# Designing a minibinder for a SHOCT domain-containing protein

The target is a SHOCT domain-containing protein from Flavobacteriaceae, and the sequence used here may be just one domain of it. The binding site spans loops and strands in one part of the chain and a helical region near the C-terminus.

Target sequence: MTVKLYLIITLIVLSISSSYGQNDFATVNIYRPKMMYGSGARHHFIINGEKVCTLKSGGHLEYKVFNSDSLTIGVYAVALGTRGKLTKYHVNVEKGNEYYFKVRPKFNSVLMEEIEEPVLEKKLDYRLVEKHTDKAESLTINIESKNAESNSKESNADKLRELKKLLDDGIITQEDFDKKKEELLREY

The binder has 63 residues, with a helix and four strands at the interface.

Starting design: DEEAKKFFEYALSLAEKNPNVEIKEYVKEENRQVREFTYKDEDGDTVKEIYVLEDGKLTVIRL

Backbone model:
Amino acid sequence: MTVKLYLIITLIVLSISSSYGQNDFATVNIYRPKMMYGSGARHHFIINGEKVCTLKSGGHLEYKVFNSDSLTIGVYAVALGTRGKLTKYHVNVEKGNEYYFKVRPKFNSVLMEEIEEPVLEKKLDYRLVEKHTDKAESLTINIESKNAESNSKESNADKLRELKKLLDDGIITQEDFDKKKEELLREY
Amino acid sequence: DEEAKKFFEYALSLAEKNPNVEIKEYVKEENRQVREFTYKDEDGDTVKEIYVLEDGKLTVIRL
């Protein structure tokens, strides 16, 4: 064998090695940061025509894409027992890449915006993580929560003040107040 | 603010479209409106959500 043949074989092996470690999927992350309002709604996600999950306020969807180079991400809110407008977003993806989005309520629709690398907002509840994939094996995996800054100090203080006013006005009972107060304080 | 006020009115418009939502309204002060919505959530549980608009600030309490 000539020296040129060995150089070609070596070059091919190096090329194969350099591609090693690239994931065979793309990852799409969708975050729903907590806001002062709209927290009672659930955001429903439909990806490439399939129902994937719902997100509560503070939630995060991690979606691994094995079988497509594009996504149609449909999202709608269900609030007060009523379904809002379905809005579709089209996203091109490449295997080995990660993509990041955030959603927020906007009247009858859900606004989704692409964001850079998550400087994760303090308004996320890491206990509310949904992990899904377009791969045929359909397993839901629960993720253990991280004790973190999932709740805004200012937001909970406002809710506690309002809860007291509702009690004083006779709109809620002492039992309702005590139960909800404990719930708001326990979330830390 | 204006977005909070729009959301407060939008919530009422949603509840009015759904006959299964029970709506109670409380007016105590000129600058404070309270609306209570009772409905079944997507899990079939009965929930009460109380929307309070005071001085352009919206607060929602889910019981």
């Amino acid at each position: 064998m000539t020296v040129k043949l060995y150089l070609i074989i070596t070059l091919i092996v190096l090329s194969i090695s350099s591609s090693y470690g690239q994931n065979d999927f793309a990852t799409v992350n969708i975050y729903r940061p907590k806001m002062m309002y709209g927290s009672g709604a659930r955001h429903h996600f439909i990806i490439n025509g399939e129902k994937v999950c719902t997100l509560k306020s503070g939630g995060h969807l991690e979606y691994k894409v094995f079988n497509s180079d594009s996504l149609t991400i449909g999202v709608y809110a269900v609030a007060l027992g009523t379904r809002g407008k379905l809005t579709k977003y089209h996203v091109n993806v490449e295997k080995g890449n990660e993509y990041y989005f955030k959603v927020r309520p906007k009247f009858n629709s859900v606004l989704m915006e692409e964001i850079e690398e998550p400087v994760l907002e303090k308004k996320l509840d890491y206990r509310l993580v949904e992990k899904h994939t377009d791969k045929a094996e359909s397993l839901t995996i629960n993720i253990e929560s991280k004790n973190a800054e999932s709740n805004s100090k200012e937001s909970n203080a406002d809710k506690l003040r309002e809860l007291k006013k509702l009690l004083d006005d006779g709109i809620i009972t002492q039992e309702d107040f005590d139960k909800k107060k404990e719930e708001l304080l326990r979330e830390y | 603010d204006e977005e909070a006020k729009k959301f407060f009115e939008y919530a009422l418009s949603l509840a009015e479209k759904n006959p299964n939502v029970e709506i109670k309204e409380y007016v105590k002060e000129e600058n404070r409106q309270v609306r209570e919505f009772t409905y079944k959530d997507e899990d079939g549980d009965t929930v009460k959500e109380i929307y309070v608009l005071e001085d352009g600030k919206l607060t929602v309490i889910r019981l």

All structures and changes in binding described here come from calculation, not experiment. Every mutation is in the binder, and each mutant is built from and compared with the current lead, the best design up to that point.

## 1. Y39F

What happens when Y39, on the binder's second strand, loses its hydroxyl? Y39F is predicted to be harmless but no better, so the starting design remains the lead.

Either ring rests against target L80, which suggests that the hydroxyl adds little here. Elsewhere, binder F7, L14 and N18 pick up contacts with target G38, A79 and T82, respectively, without a net benefit.

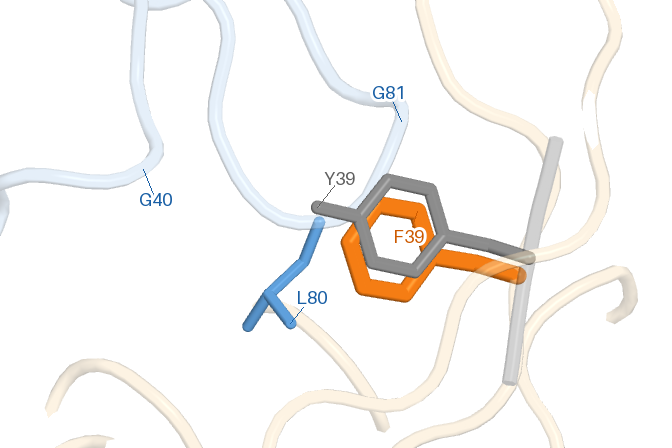
Y39F near target G40, L80 and G81, with the old side chain in gray, the new one in orange and target residues in blue. Here and below, any dashes link polar atoms that lie close in one sampled model; only those that persist from model to model count as bonds in the text.

## 2. K57V

How does the binder fare with valine in place of K57 on the fourth strand? K57V is predicted to improve binding and becomes the current lead.

The lysine forms a salt bridge with target D158, whereas the valine has no lasting contact with the target. Nearby, binder T59 gains packing against target M36, while binder N18, R32 and L63 each give up a contact. These changes do not clearly explain the gain. Valine's preference for strands may help, and an exposed salt bridge is often worth little.

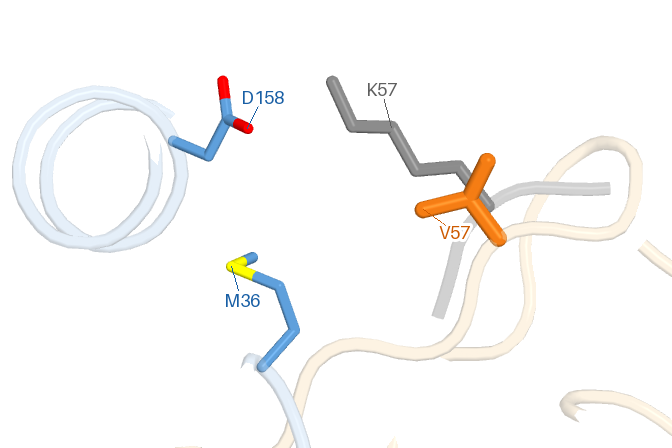
K57V with target M36 and D158.

## 3. V60Y

What does a large aromatic side chain do at position 60 of the fourth strand? With V60Y, predicted affinity decreases, and the mutation is dropped.

V60 lies against target Y37 and makes a backbone-to-backbone hydrogen bond with target M36. Tyrosine still touches Y37, reaches target S39 and adds hydrogen bonds with target G40 and K159. However, the backbone bond to M36 disappears, as do binder T59's packing on M36 and binder R62's hold on G40. The ring probably displaces the strand, at a cost its new contacts cannot repay.

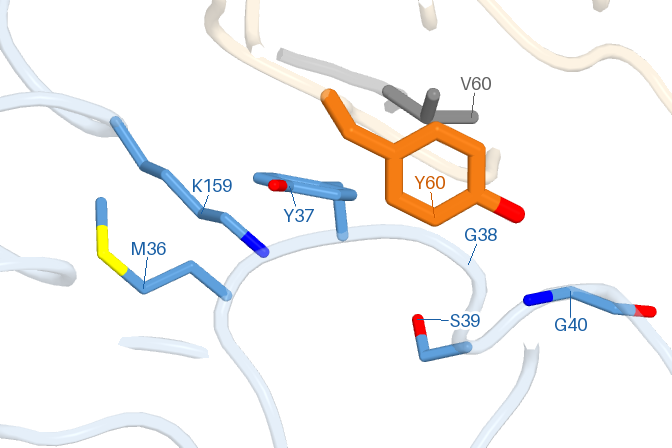
V60Y beside target M36 through G40 and K159.

## 4. R32D/D43E/V60H

What follows from reversing a charge on the second strand, lengthening a loop acid and putting histidine on the fourth strand? R32D/D43E/V60H gives a large predicted loss and is set aside.

The mutant cannot be placed reliably on the target, so only the old contacts offer clues. Binder R32 pairs with target E162 and D169, which would be expected to repel an aspartate. Binder D43 pairs with target R42, and V60 sits closely against target M36 and Y37. Any of the mutations could contribute.

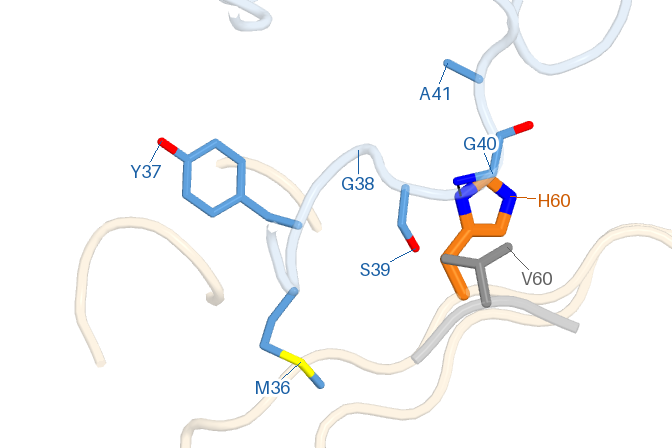
V60H with target M36 through A41.

## 5. E3D/I50V/T59L

How do shorter side chains on the helix and third strand combine with a leucine on the fourth strand? E3D/I50V/T59L is disfavored by the calculation, and the lead is unchanged.

Binder E3 forms a salt bridge with target R104, which the shorter aspartate only grazes. V50 keeps the isoleucine's contact with target L166. L59 keeps the threonine's contacts with target M36 and E162 and adds K159, but binder V60 and R62 lose their packing on target Y37 and G40. The missing salt bridge and a shifted strand are both plausible causes.

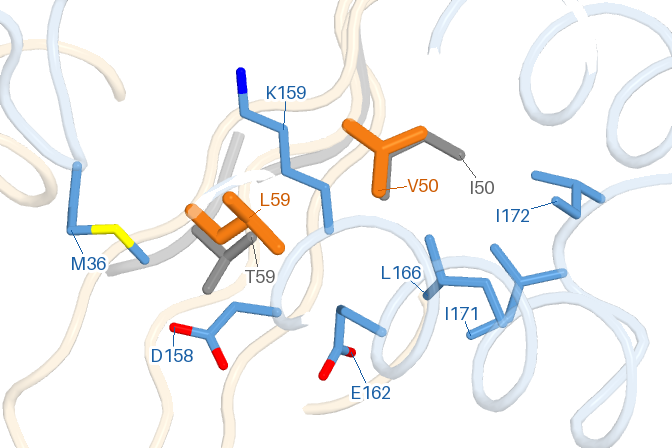
T59L and I50V near target M36, K159, E162 and L166.

## 6. R32Q

What is the effect of neutral glutamine at position 32 of the second strand? R32Q is predicted to impair binding and is not kept.

Arginine bridges target E162 and D169, although it also lies near the positive charge of target K165. Glutamine makes no persistent contact, and binder V52, T59 and R62 lose interactions too. Pairing with the acids appears to outweigh any repulsion from K165.

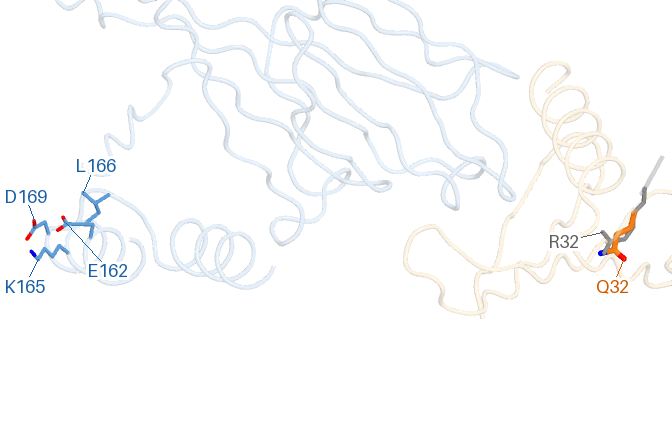
R32Q facing target E162, K165, L166 and D169.

## 7. A11M/V21L/F37L

What if hydrophobic side chains are exchanged on the helix, a loop and the second strand together? A11M/V21L/F37L is predicted to be harmful, so the current lead stands.

In the lead, binder V21 and F37 press against target L80, and A11 just brushes it. No trustworthy bound arrangement emerges for the mutant. Reshaping so much of the pocket may spoil its fit around L80, but the individual effects cannot be separated.

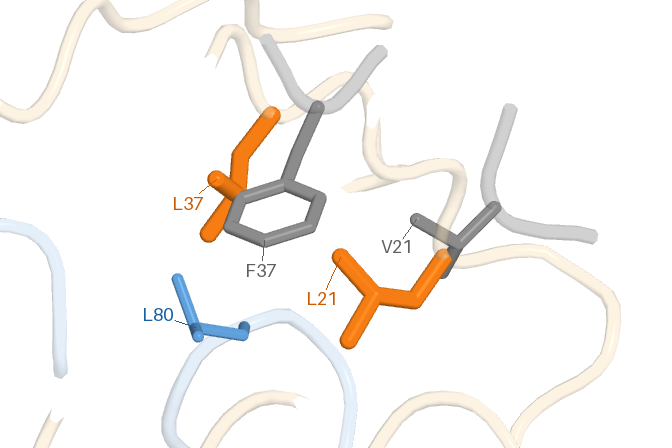
F37L and V21L around target L80.

## 8. I61R

How does arginine compare with I61 on the fourth strand? I61R brings a predicted loss and is discarded.

Isoleucine nestles against target L163 and K180, while arginine settles on no partner. Binder Y26 also leaves target I171, and binder R32 loses its salt bridge with target E162. A branched hydrophobic side chain seems better suited to L163 and the hydrocarbon stem of K180 than another positive charge is.

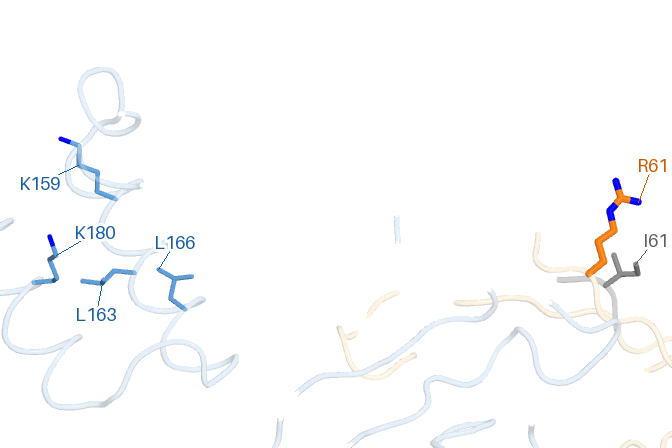
I61R among target K159, L163, L166 and K180.

## 9. R32Y

What does tyrosine offer at position 32? The calculation disfavors R32Y, and the lead keeps its arginine.

Like glutamine, tyrosine gives up the salt bridges to target E162 and D169 without finding a stable replacement. Binder R62 also loses hold of target G40. Both neutral substitutions point to a need for a long, positively charged side chain here.

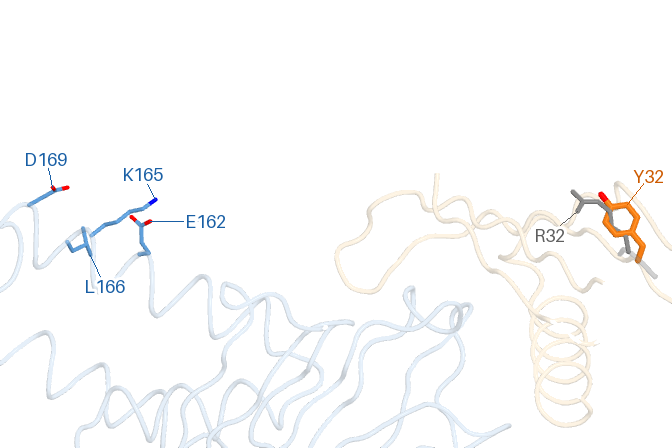
R32Y facing target E162, K165, L166 and D169.

## 10. F7L

What happens when leucine replaces F7 on the helix? Predicted affinity decreases with F7L, which is not carried forward.

The phenylalanine sits among target Y37, P105 and F107. With leucine, the binder's position on the target becomes uncertain. Hydrophobicity alone is apparently not enough, and a broad, flat ring probably fills this patch better.

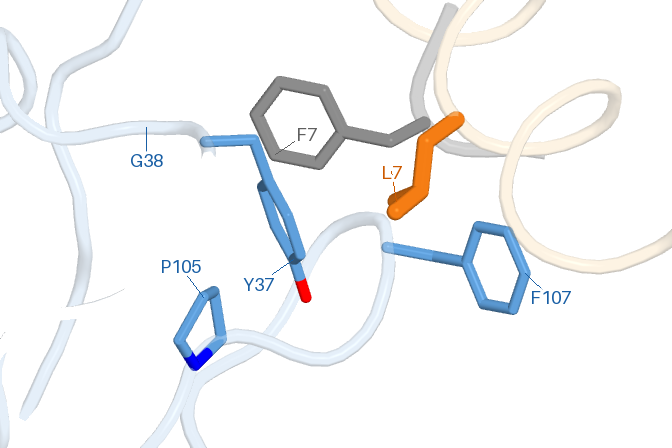
F7L with target Y37, G38, P105 and F107.

## 11. L14E/N18Y/E49D

How does the binder respond to an acid on the helix, a ring in the following loop and a shorter acid on the third strand? L14E/N18Y/E49D is predicted to be very harmful and is dropped.

In the lead, binder L14 covers target A79 and T82, N18 hydrogen-bonds to the backbone of target L80, and E49 only skims target G40 and L80. The mutant has no dependable binding pose. Burying a charge at position 14 could be costly, as could losing the asparagine's bond, but neither is tested alone.

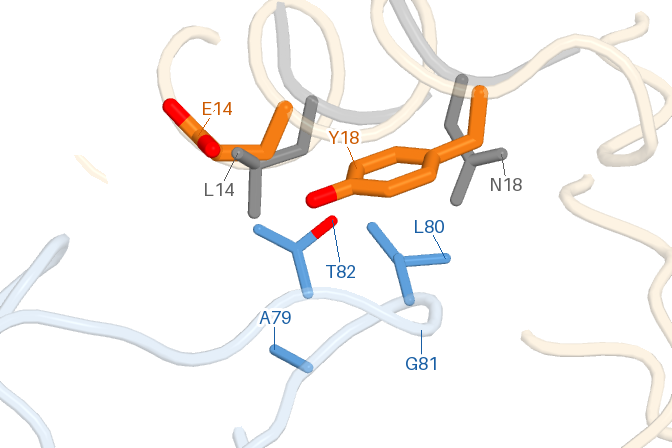
N18Y and L14E, superimposed on the earlier design's pose, near target A79 through T82.

## 12. V21I

What does one extra carbon do at loop position 21? V21I is predicted to be helpful and becomes the new lead, joining K57V.

Both side chains contact target L80. Binder Y39 now also touches target G81, although binder R62 loses its contacts with target G40. Isoleucine retains valine's branching near the backbone while reaching farther, so it likely fills the space beside L80 more completely.

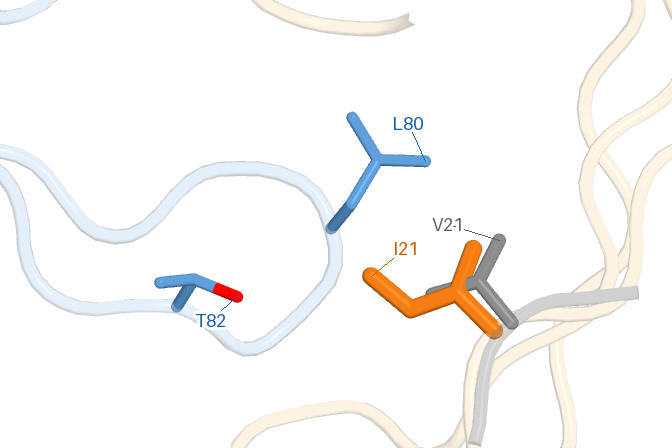
V21I beside target L80 and T82.

## 13. Y39M

How does a flexible methionine compare with the ring at position 39? Y39M is predicted to impair binding severely, and the lead stays as it is.

Tyrosine lies against target L80 and G81, but the methionine mutant cannot be positioned with confidence. Since phenylalanine is tolerated in the first mutant, the important feature appears to be the aromatic ring, perhaps as a firm wall for the L80 pocket.

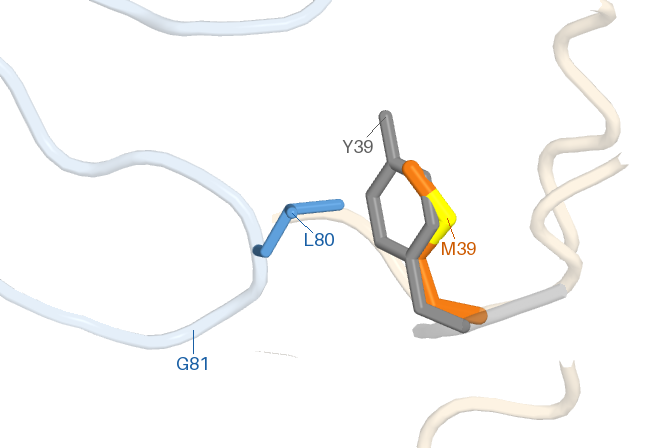
Y39M with target L80 and G81.

## 14. A4G/K6E/Y39F

What comes of combining glycine and glutamate on the helix with phenylalanine at position 39? A4G/K6E/Y39F yields a predicted gain, and all three mutations enter the current lead.

Position 4 only grazes target Y37, before and after. Binder K6 leans on target F107, whereas E6 makes only glancing contact with F107 and K106. F39 keeps target L80 but lets go of G81. Elsewhere, binder E3 gains a salt bridge with target K106 and binder R62 recovers target G40, while binder F7 loses target F107.

A more acidic helix may suit target R104 and K106. Still, no single mutation can be credited, and Y39F alone makes no appreciable difference in the starting design.

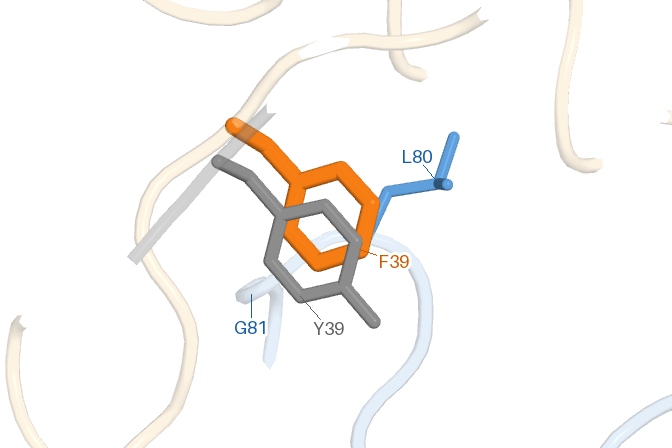
Y39F with target L80 and G81.

## 15. I21V

What happens if position 21 returns to valine in this background? Predicted affinity decreases sharply with I21V, so the isoleucine stays.

The valine scarcely reaches target L80, and binder Y51 loses its contact with L80 as well. Binder I61 and L63 also shift, leaving target L163 and I172 for other partners. The reversal supports the inference that isoleucine's extra carbon helps complete the L80 pocket.

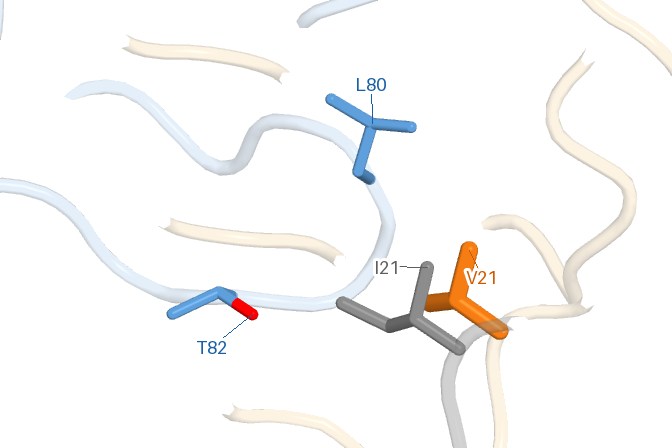
I21V beside target L80 and T82.

## The final design

The best design overall is mutant 14, which carries A4G/K6E/V21I/Y39F/K57V. It is predicted to bind far better than the starting design, and its interface is modelled with confidence.

Final sequence: DEEGKEFFEYALSLAEKNPNIEIKEYVKEENRQVREFTFKDEDGDTVKEIYVLEDGVLTVIRL

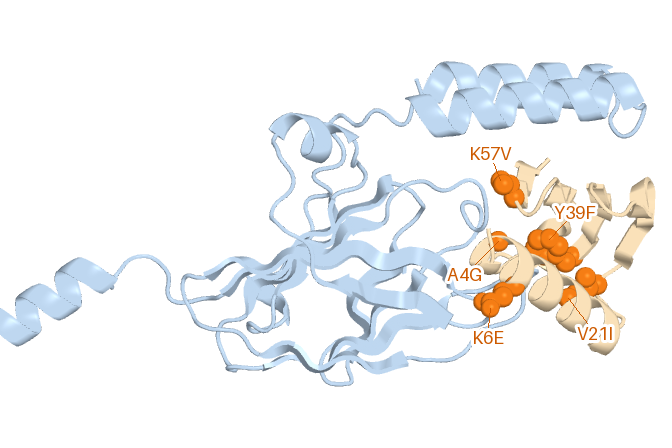
The final complex, with the target in pale blue, the binder in pale orange and side chains that differ from the start as orange spheres.

## What this target wants from a binder

The predictions favor a close-fitting hydrophobic pocket around target L80, formed by binder L14, I21, F37, F39 and Y51. Isoleucine is preferred over valine at position 21, and an aromatic ring over methionine at 39. On the binder's helix, they favor phenylalanine over leucine at position 7, against target Y37 and P105. The lead also retains E3 opposite target R104 and K106, though that position is never tested alone.

Along the fourth strand, the predictions favor compact, branched side chains: V60 with its backbone bonded to target M36, I61 against target L163 and K180, and V57 despite the loss of a salt bridge. Position 32 is best served by arginine, paired with target E162 and D169.

The calculations argue against removing that positive charge, putting a bulky ring at position 60 or arginine at 61, and trimming the side chains at 21 and 39 that enclose target L80.